The target is a DUF4194 domain-containing protein from Anaerostipes: MMKQRDFKISPSRGLKIQETISNELIGRYRQLLMSQLYSWFDEGDGNVVYRAVTKLLKKGVFTIVPDPKDQGRELIKAAFYSQVLDKEMLAAFWALIFLRNIKANDDVALVTHYPDKGDTCAKISAFFEDSDVETQILYCKQGFENRDYAAIQFNEPDEEEYLPDRFVIIENEEQIPHIRFSNIVAYLMVEEDGTVSVASDIRKRTDNNKKVKINEASIDAENEE

The starting binder is a nanobody, numbered sequentially along its chain: EVQLVESGGGLVQPGGSLTLSCAASGFSISNRILAWYRQAPGKKRELVAGIFVFGNTQYADSVKGRFTISRDNAKNSVYLQMNSLRAEDTAVYYCAALGLGDDDDDDDKDYWGQGTLVTVSS

Predicted complex (target, then binder):
Amino acid sequence: MMKQRDFKISPSRGLKIQETISNELIGRYRQLLMSQLYSWFDEGDGNVVYRAVTKLLKKGVFTIVPDPKDQGRELIKAAFYSQVLDKEMLAAFWALIFLRNIKANDDVALVTHYPDKGDTCAKISAFFEDSDVETQILYCKQGFENRDYAAIQFNEPDEEEYLPDRFVIIENEEQIPHIRFSNIVAYLMVEEDGTVSVASDIRKRTDNNKKVKINEASIDAENEE
Amino acid sequence: EVQLVESGGGLVQPGGSLTLSCAASGFSISNRILAWYRQAPGKKRELVAGIFVFGNTQYADSVKGRFTISRDNAKNSVYLQMNSLRAEDTAVYYCAALGLGDDDDDDDKDYWGQGTLVTVSS
């Protein structure tokens, strides 16, 4: 784990939520839907989230604007973030929420990318619970299936047990044969309303083959320990 | 005592450069959003540049490509490099360290410098 941020010790839940929104979410990803913020926090915290956002807006470094493609929803963003609608980041954040819900554990440590230090181009990197295995969320736009492949290869860990678990958002299933990232756990599709579905679960298919190889563990990398 | 102290303002010709510095004392900037604002005569204070806790930056369109904000947490300081200055950049510049708090916490305040005047003579 290269970079993790502990939240400040907070005397109230409101302060913790403000720090999370400002430092961990919008400060890191620059644009999210208001509905994504409400979905990130506990269902009963809606009023606390609303008040936290209101206080942050008074600082002038964040703003809320309507989605130009759907006036019924709002974006919260860094005030001068130039992208009108960052669809790839919004989809990636829905995937992050989806994965957190599947794991039934809200303990997520988000990772800051430092491109000048050769870090990955994943849209989101995170650690769930106390896992040593990084989770990466990638977005593969149709026609650009491996735009980040070279950068990812240069930063791969030497040891297979430390390879990131990669979840790859695709726009259609025809992209799958063209994607070359290592250690893909699943391909995901993210609808405009935030619905996330598993288009292909590579870990389950690989797990069947891996179970056979693990059950034949006399040949496995246990010799490497 | 909590302080933010700006320096580096002054008179400069159009096309010139200045570096503003802002040193914090009495608190740590490490977990704060840092920003530079400016206020020209007769106008409202406006955000010029901000730098988030983890280093992402933002700039008003009027200064993008000409100004660079940076932070040095080890020196407890924030900087604004201003290049290709124009007459419309004339203003009092304020550095700010933005605080966080809940609705009932009066002690969680933003800290502001006193301002430093930048004059770009035509």

All structures and binding outcomes here are computed, not measured.

Problem: Binder S30 has no steady contact, Q58 hydrogen-bonds to the target backbone at V61, A79 and F80, and G99's backbone bonds to target K59. Is binding enhanced by S30Q/Q58Y/G99D?

Solution: No, predicted binding is greatly diminished. No reliable pose emerges, so contacts cannot tell us which substitution is responsible.

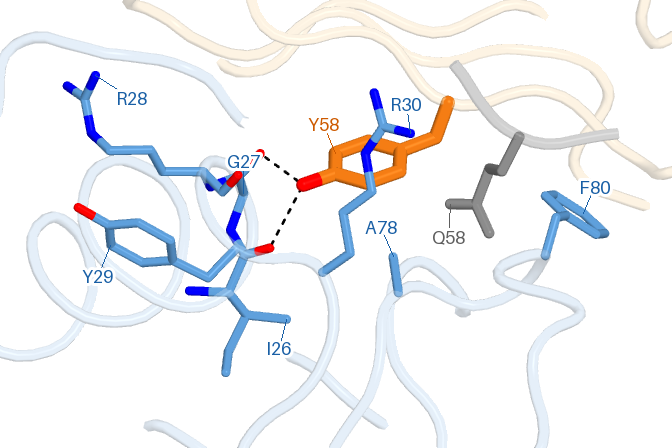
Q58Y near target R30, A78 and F80, with the old side chain gray, the new one orange and target residues blue. Here and below, any dashes link polar atoms that lie close in one sampled model; only those that persist from model to model count as bonds in the text.

Problem: Binder F54 rests against target N23, E24, R28 and T112, Q58 bonds to the target backbone, and G101 grazes target L15 and Q18. Does F54N/Q58F/G101Y enhance binding?

Solution: No, it reduces predicted binding. N54 bonds to target G27's backbone, F58 lies against target V61, A79 and F80, and Y101 meets target L15. Losing F54's ring or Q58's hydrogen bonds may outweigh these contacts.

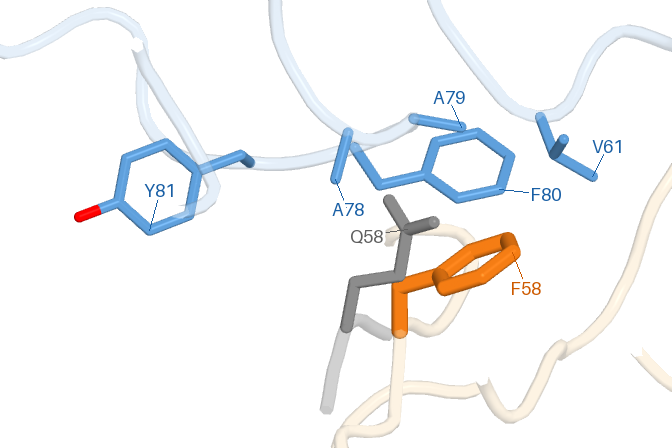
Q58F beside target V61, A79 and F80.

Problem: Take G101Y alone, replacing the glycine that skims target L15 and Q18. Is it beneficial, detrimental or neutral?

Solution: Neutral, in the prediction, so the starting design remains the current lead. Tyrosine reaches target L15 without evident gain, which points to F54N, Q58F or both for the previous loss.

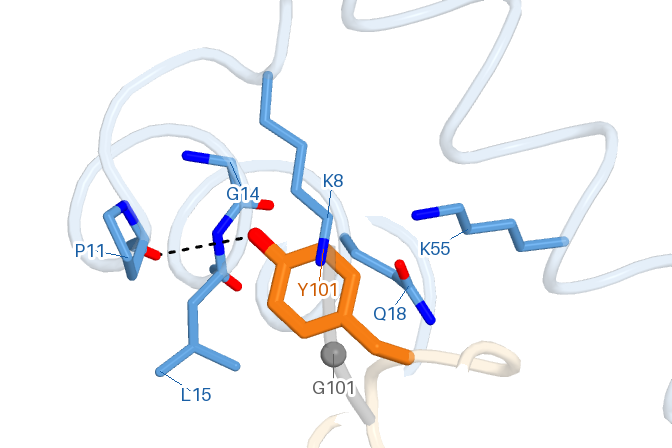
G101Y near target L15, Q18 and K55.

Problem: Binder R32, in CDR1, makes no lasting target contact. Is binding preserved with R32Q?

Solution: Predicted binding is preserved and improved, and this candidate becomes the current lead. Q32 also lacks a steady partner, though binder L98 now meets target K59 and binder L100 meets target Q18. The benefit may be indirect.

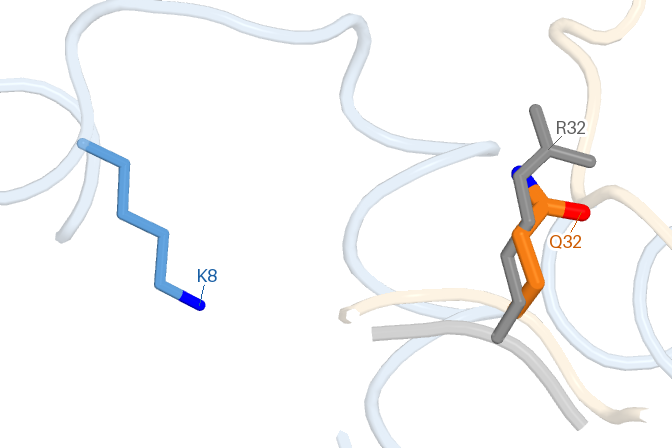
R32Q with target K8.

Problem: Binder L98, in CDR3, leans on target K59 and V61. Is L98D a favourable change?

Solution: No, it is predicted to be unfavourable. D98 keeps both neighbours but forms no salt bridge. The pose shifts, separating binder I33 from target V61 and breaking binder G99's bond to target K59. A charge probably suits the hydrophobic valine poorly.

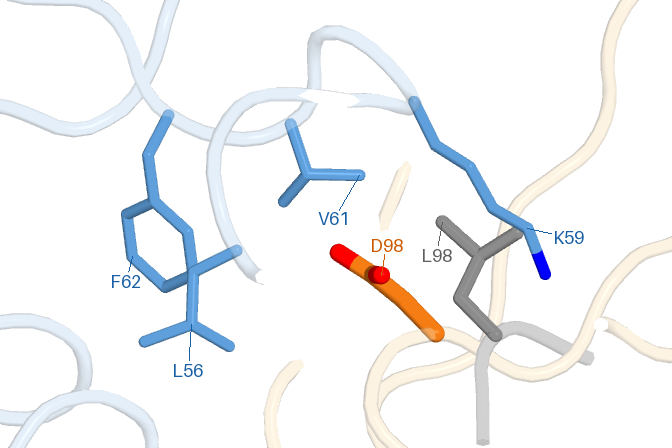
L98D among target L56, K59, V61 and F62.

Problem: Binder Q58 bonds to the backbone of target V61, A79 and F80, while D103 forms a salt bridge with target R51. Can Q58W/D103E out-bind the current lead?

Solution: No, it is predicted to fall far short, with no dependable pose. Another aromatic at 58 accompanies a loss, hinting at limited room, though it is not tested alone.

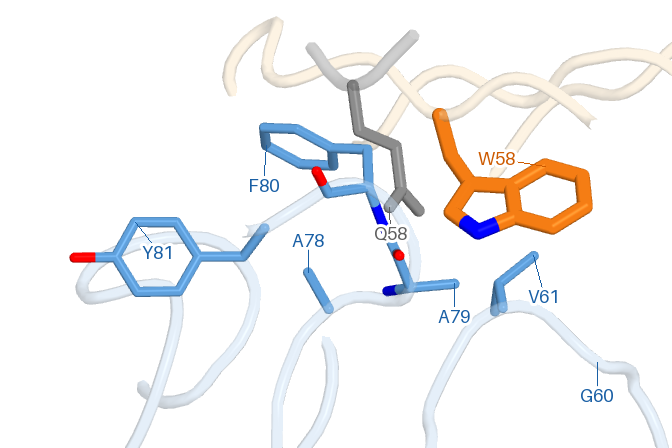
Q58W beside target V61, A78 and F80.

Problem: In the binder's CDR2, F52 contacts target G27, F62 and A78, F54 covers target N23, E24 and R28, and Y59 brushes target F80. Is binding enhanced by F52Y/F54Y/Y59W?

Solution: No, modelled binding is diminished. Y52 adds a hydrogen bond to target V61's backbone and Y54 one to target E24, while W59 stays peripheral. The binder's CDR3 loses links to target Q18 and R51 but gains one to K59. The new hydroxyls may not repay the cost of shedding water.

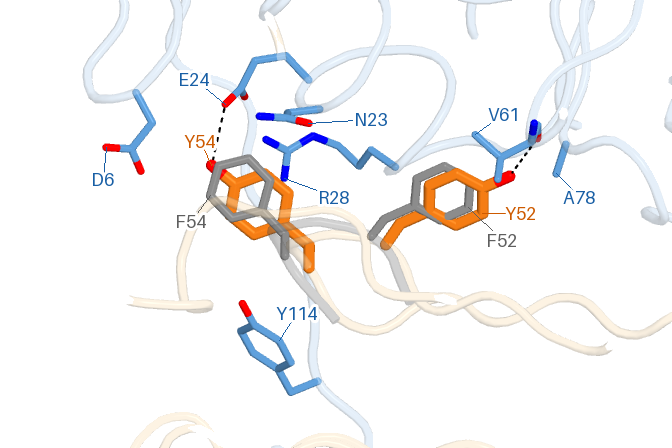
F54Y and F52Y near target E24, R28, V61 and A78.

Problem: Binder N56 hydrogen-bonds to target G27, R28 and R30, L98 touches target K59 and V61, and D103 pairs with target R51. Does N56S/L98Y/D103E enhance binding?

Solution: No, it sharply reduces predicted binding. E103 keeps the salt bridge and Y98 still meets target V61, but S56 only grazes target G27. Binder Y37, L47 and Q58 also lose contacts with target K59 or V61. Serine may be too short, or tyrosine too bulky.

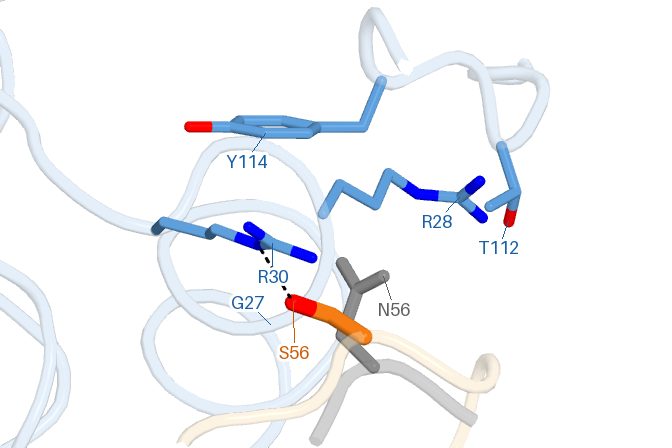
N56S near target G27, R28 and R30.

Problem: Binder V53 sits against target N23, N56 bonds to target G27, R28 and R30, and G101's backbone bonds to target Q18 and K55. Is V53Q/N56Y/G101V beneficial, detrimental or neutral?

Solution: Strongly detrimental, as computed. Q53 bonds to target N23 and Y56 lies against target R30 and A78, but the hydrogen bonds from binder positions 56 and 101 vanish. Valine may restrict a loop shape that glycine allows, although the blame cannot be apportioned.

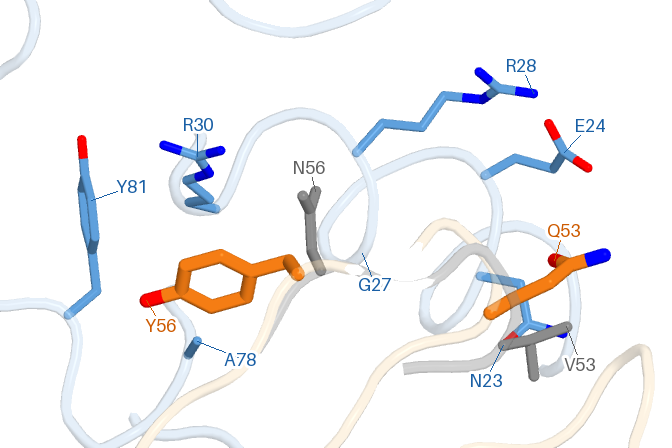
N56Y and V53Q near target N23, R30 and A78.

Problem: Binder F52 nestles among target G27, F62 and A78, and G101 bonds to target Q18 and K55. Is binding preserved with F52N/G101V?

Solution: No, predicted binding is greatly reduced, and no convincing pose appears. Removing a ring from a hydrophobic patch could explain this, as could stiffening the loop.

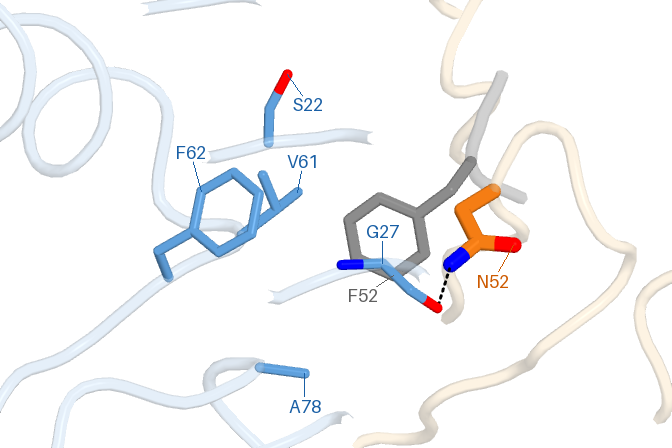
F52N among target G27, F62 and A78.

Problem: Binder D104 and D108 only skim target K55 and K59, respectively. Is D104T/D108A favourable?

Solution: It is predicted to be neither favourable nor harmful, and is not kept. T104 has no steady contact and A108 remains marginal, suggesting that these charges contribute little in the current lead.

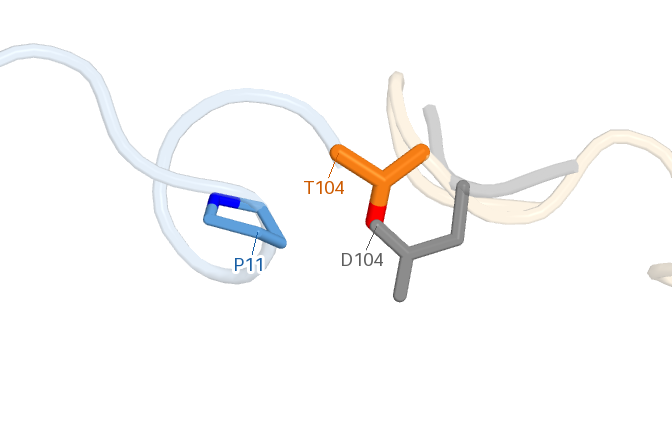
D104T with target P11.

Problem: Binder I33 contacts target V61 and F62, F54 covers target N23, E24 and R28, and T57 brushes target R30. Can I33T/F54K/T57E out-bind the current lead?

Solution: No, its computed binding falls far short. T33 leaves the hydrophobic pair and E57 remains peripheral. K54 forms a salt bridge with target E24 but sits near positive R28. Lost packing and repulsion plausibly outweigh the bridge.

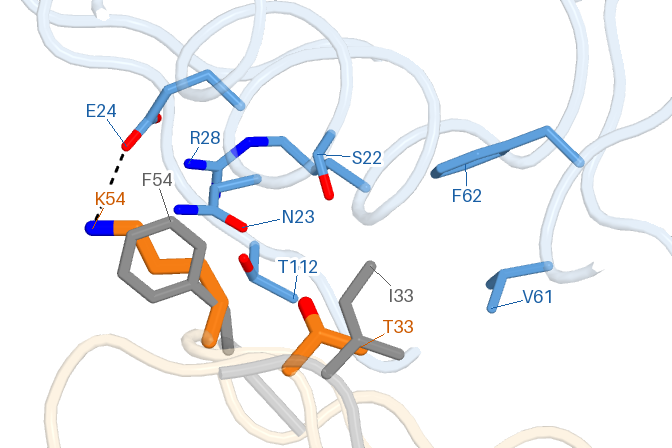
F54K and I33T near target E24, R28, V61 and F62.

Problem: Binder V53 rests on target N23. Is binding enhanced by V53H?

Solution: No, predicted binding is greatly diminished. H53 still touches target N23, while binder D103 loses its bridge to target R51. These contacts hardly explain so large a drop; perhaps the site needs a compact side chain.

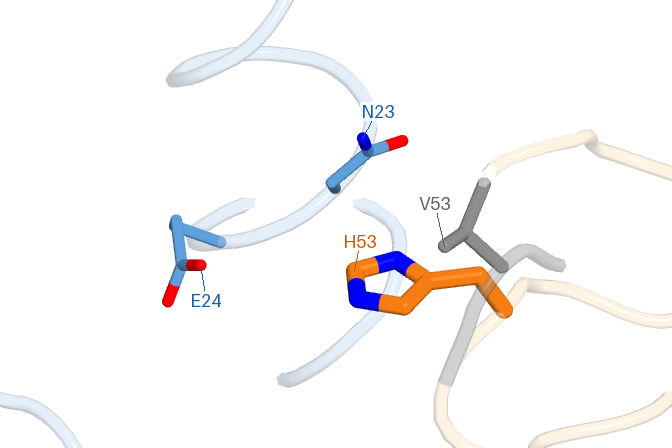
V53H beside target N23 and E24.

Problem: Binder N56 bonds to target G27, R28 and R30, L100 lies along target Q18, E19 and S22, and D102 bonds to target S12 and K55. Does N56Y/L100V/D102L enhance binding?

Solution: Yes, it enhances predicted binding, and all three substitutions join R32Q in the current lead. Y56 rests against target R30 and A78. V100 makes backbone hydrogen bonds to target Q18 and E19 and touches target S22 and L56, while L102 covers target L15, K16 and E19. A closer fit along this helix may explain the gain. N56Y also appears in an earlier heavy loss, so its company evidently matters.

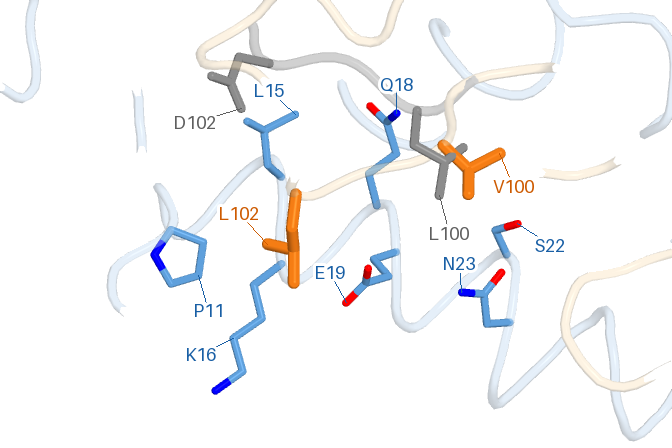
L100V and D102L along target L15, K16, Q18, E19 and S22.

Problem: Binder V53 contacts target N23, and G101 now grazes target L15, Q18 and E19. Is V53H/G101L beneficial, detrimental or neutral?

Solution: Strongly detrimental in the prediction, with no trustworthy pose. V53H's earlier loss makes it a likely cause, leaving G101L's effect unknown.

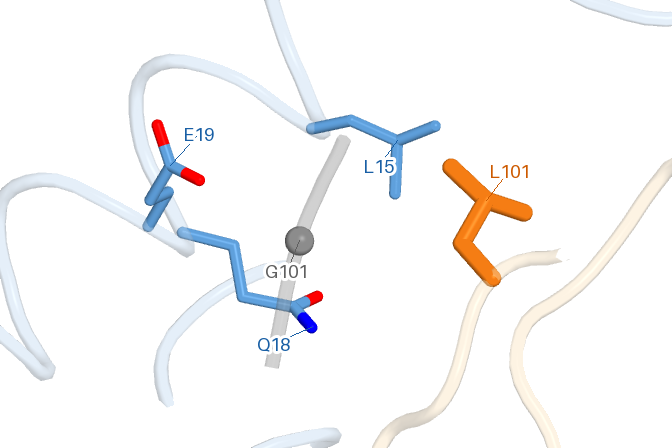
G101L, laid onto the earlier design's pose, near target L15, Q18 and E19.

Problem: Binder Q32 has no steady partner, while Q58 bonds to the backbone of target V61, A79 and F80. Is binding preserved with Q32R/Q58M?

Solution: Predicted binding is preserved and improved, making this candidate the current lead. M58 packs against those same residues, the restored R32 still lacks steady contact, and binder L102 gains a backbone bond to target E19. Flexible methionine may fit where rigid rings struggle, though neither substitution is isolated here.

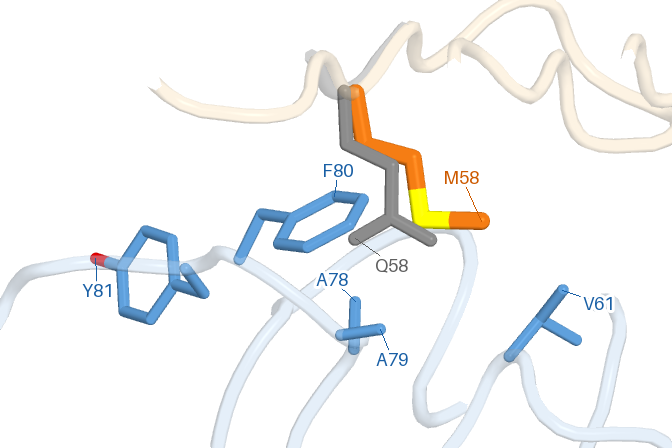
Q58M beside target V61, A79 and F80.

The best design carries N56Y/Q58M/L100V/D102L and is predicted to bind far better than the start, with a confidently modelled interface: EVQLVESGGGLVQPGGSLTLSCAASGFSISNRILAWYRQAPGKKRELVAGIFVFGYTMYADSVKGRFTISRDNAKNSVYLQMNSLRAEDTAVYYCAALGVGLDDDDDDKDYWGQGTLVTVSS

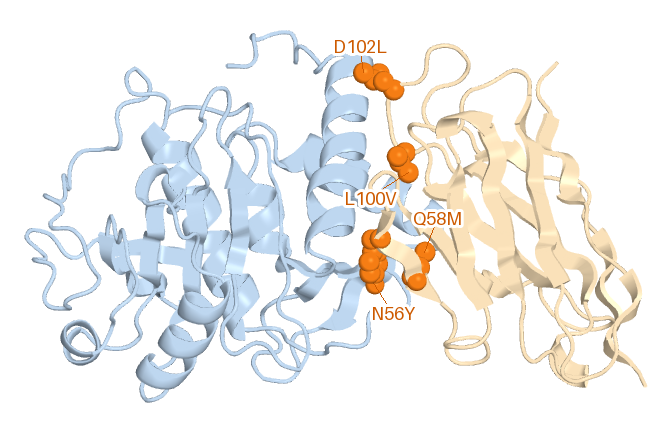
The final complex, with the target pale blue, the binder pale orange and side chains that differ from the start as orange spheres.

What does this target want? The predictions favour hydrophobic cover for target V61, F62, A78 and F80, supplied by binder I33, L47, F52, M58 and L98. Nearby, they favour compact V53 against target N23 and F54's ring across target E24 and R28. Binder Y56 fits against target R30, at least alongside V100 and L102.

In CDR3, the favoured design places aliphatic V100 and L102 along the target helix from L15 to S22, secured by backbone hydrogen bonds. It keeps glycines at 99 and 101, and its D108 and D110 pair with target K55 and K59.

The predictions argue most directly against histidine at binder position 53 and aspartate at 98. With less certainty, because the substitutions come in groups, they also disfavour aromatics at 58 and more polar replacements for I33, F52 and F54, even when these add a hydrogen bond or salt bridge.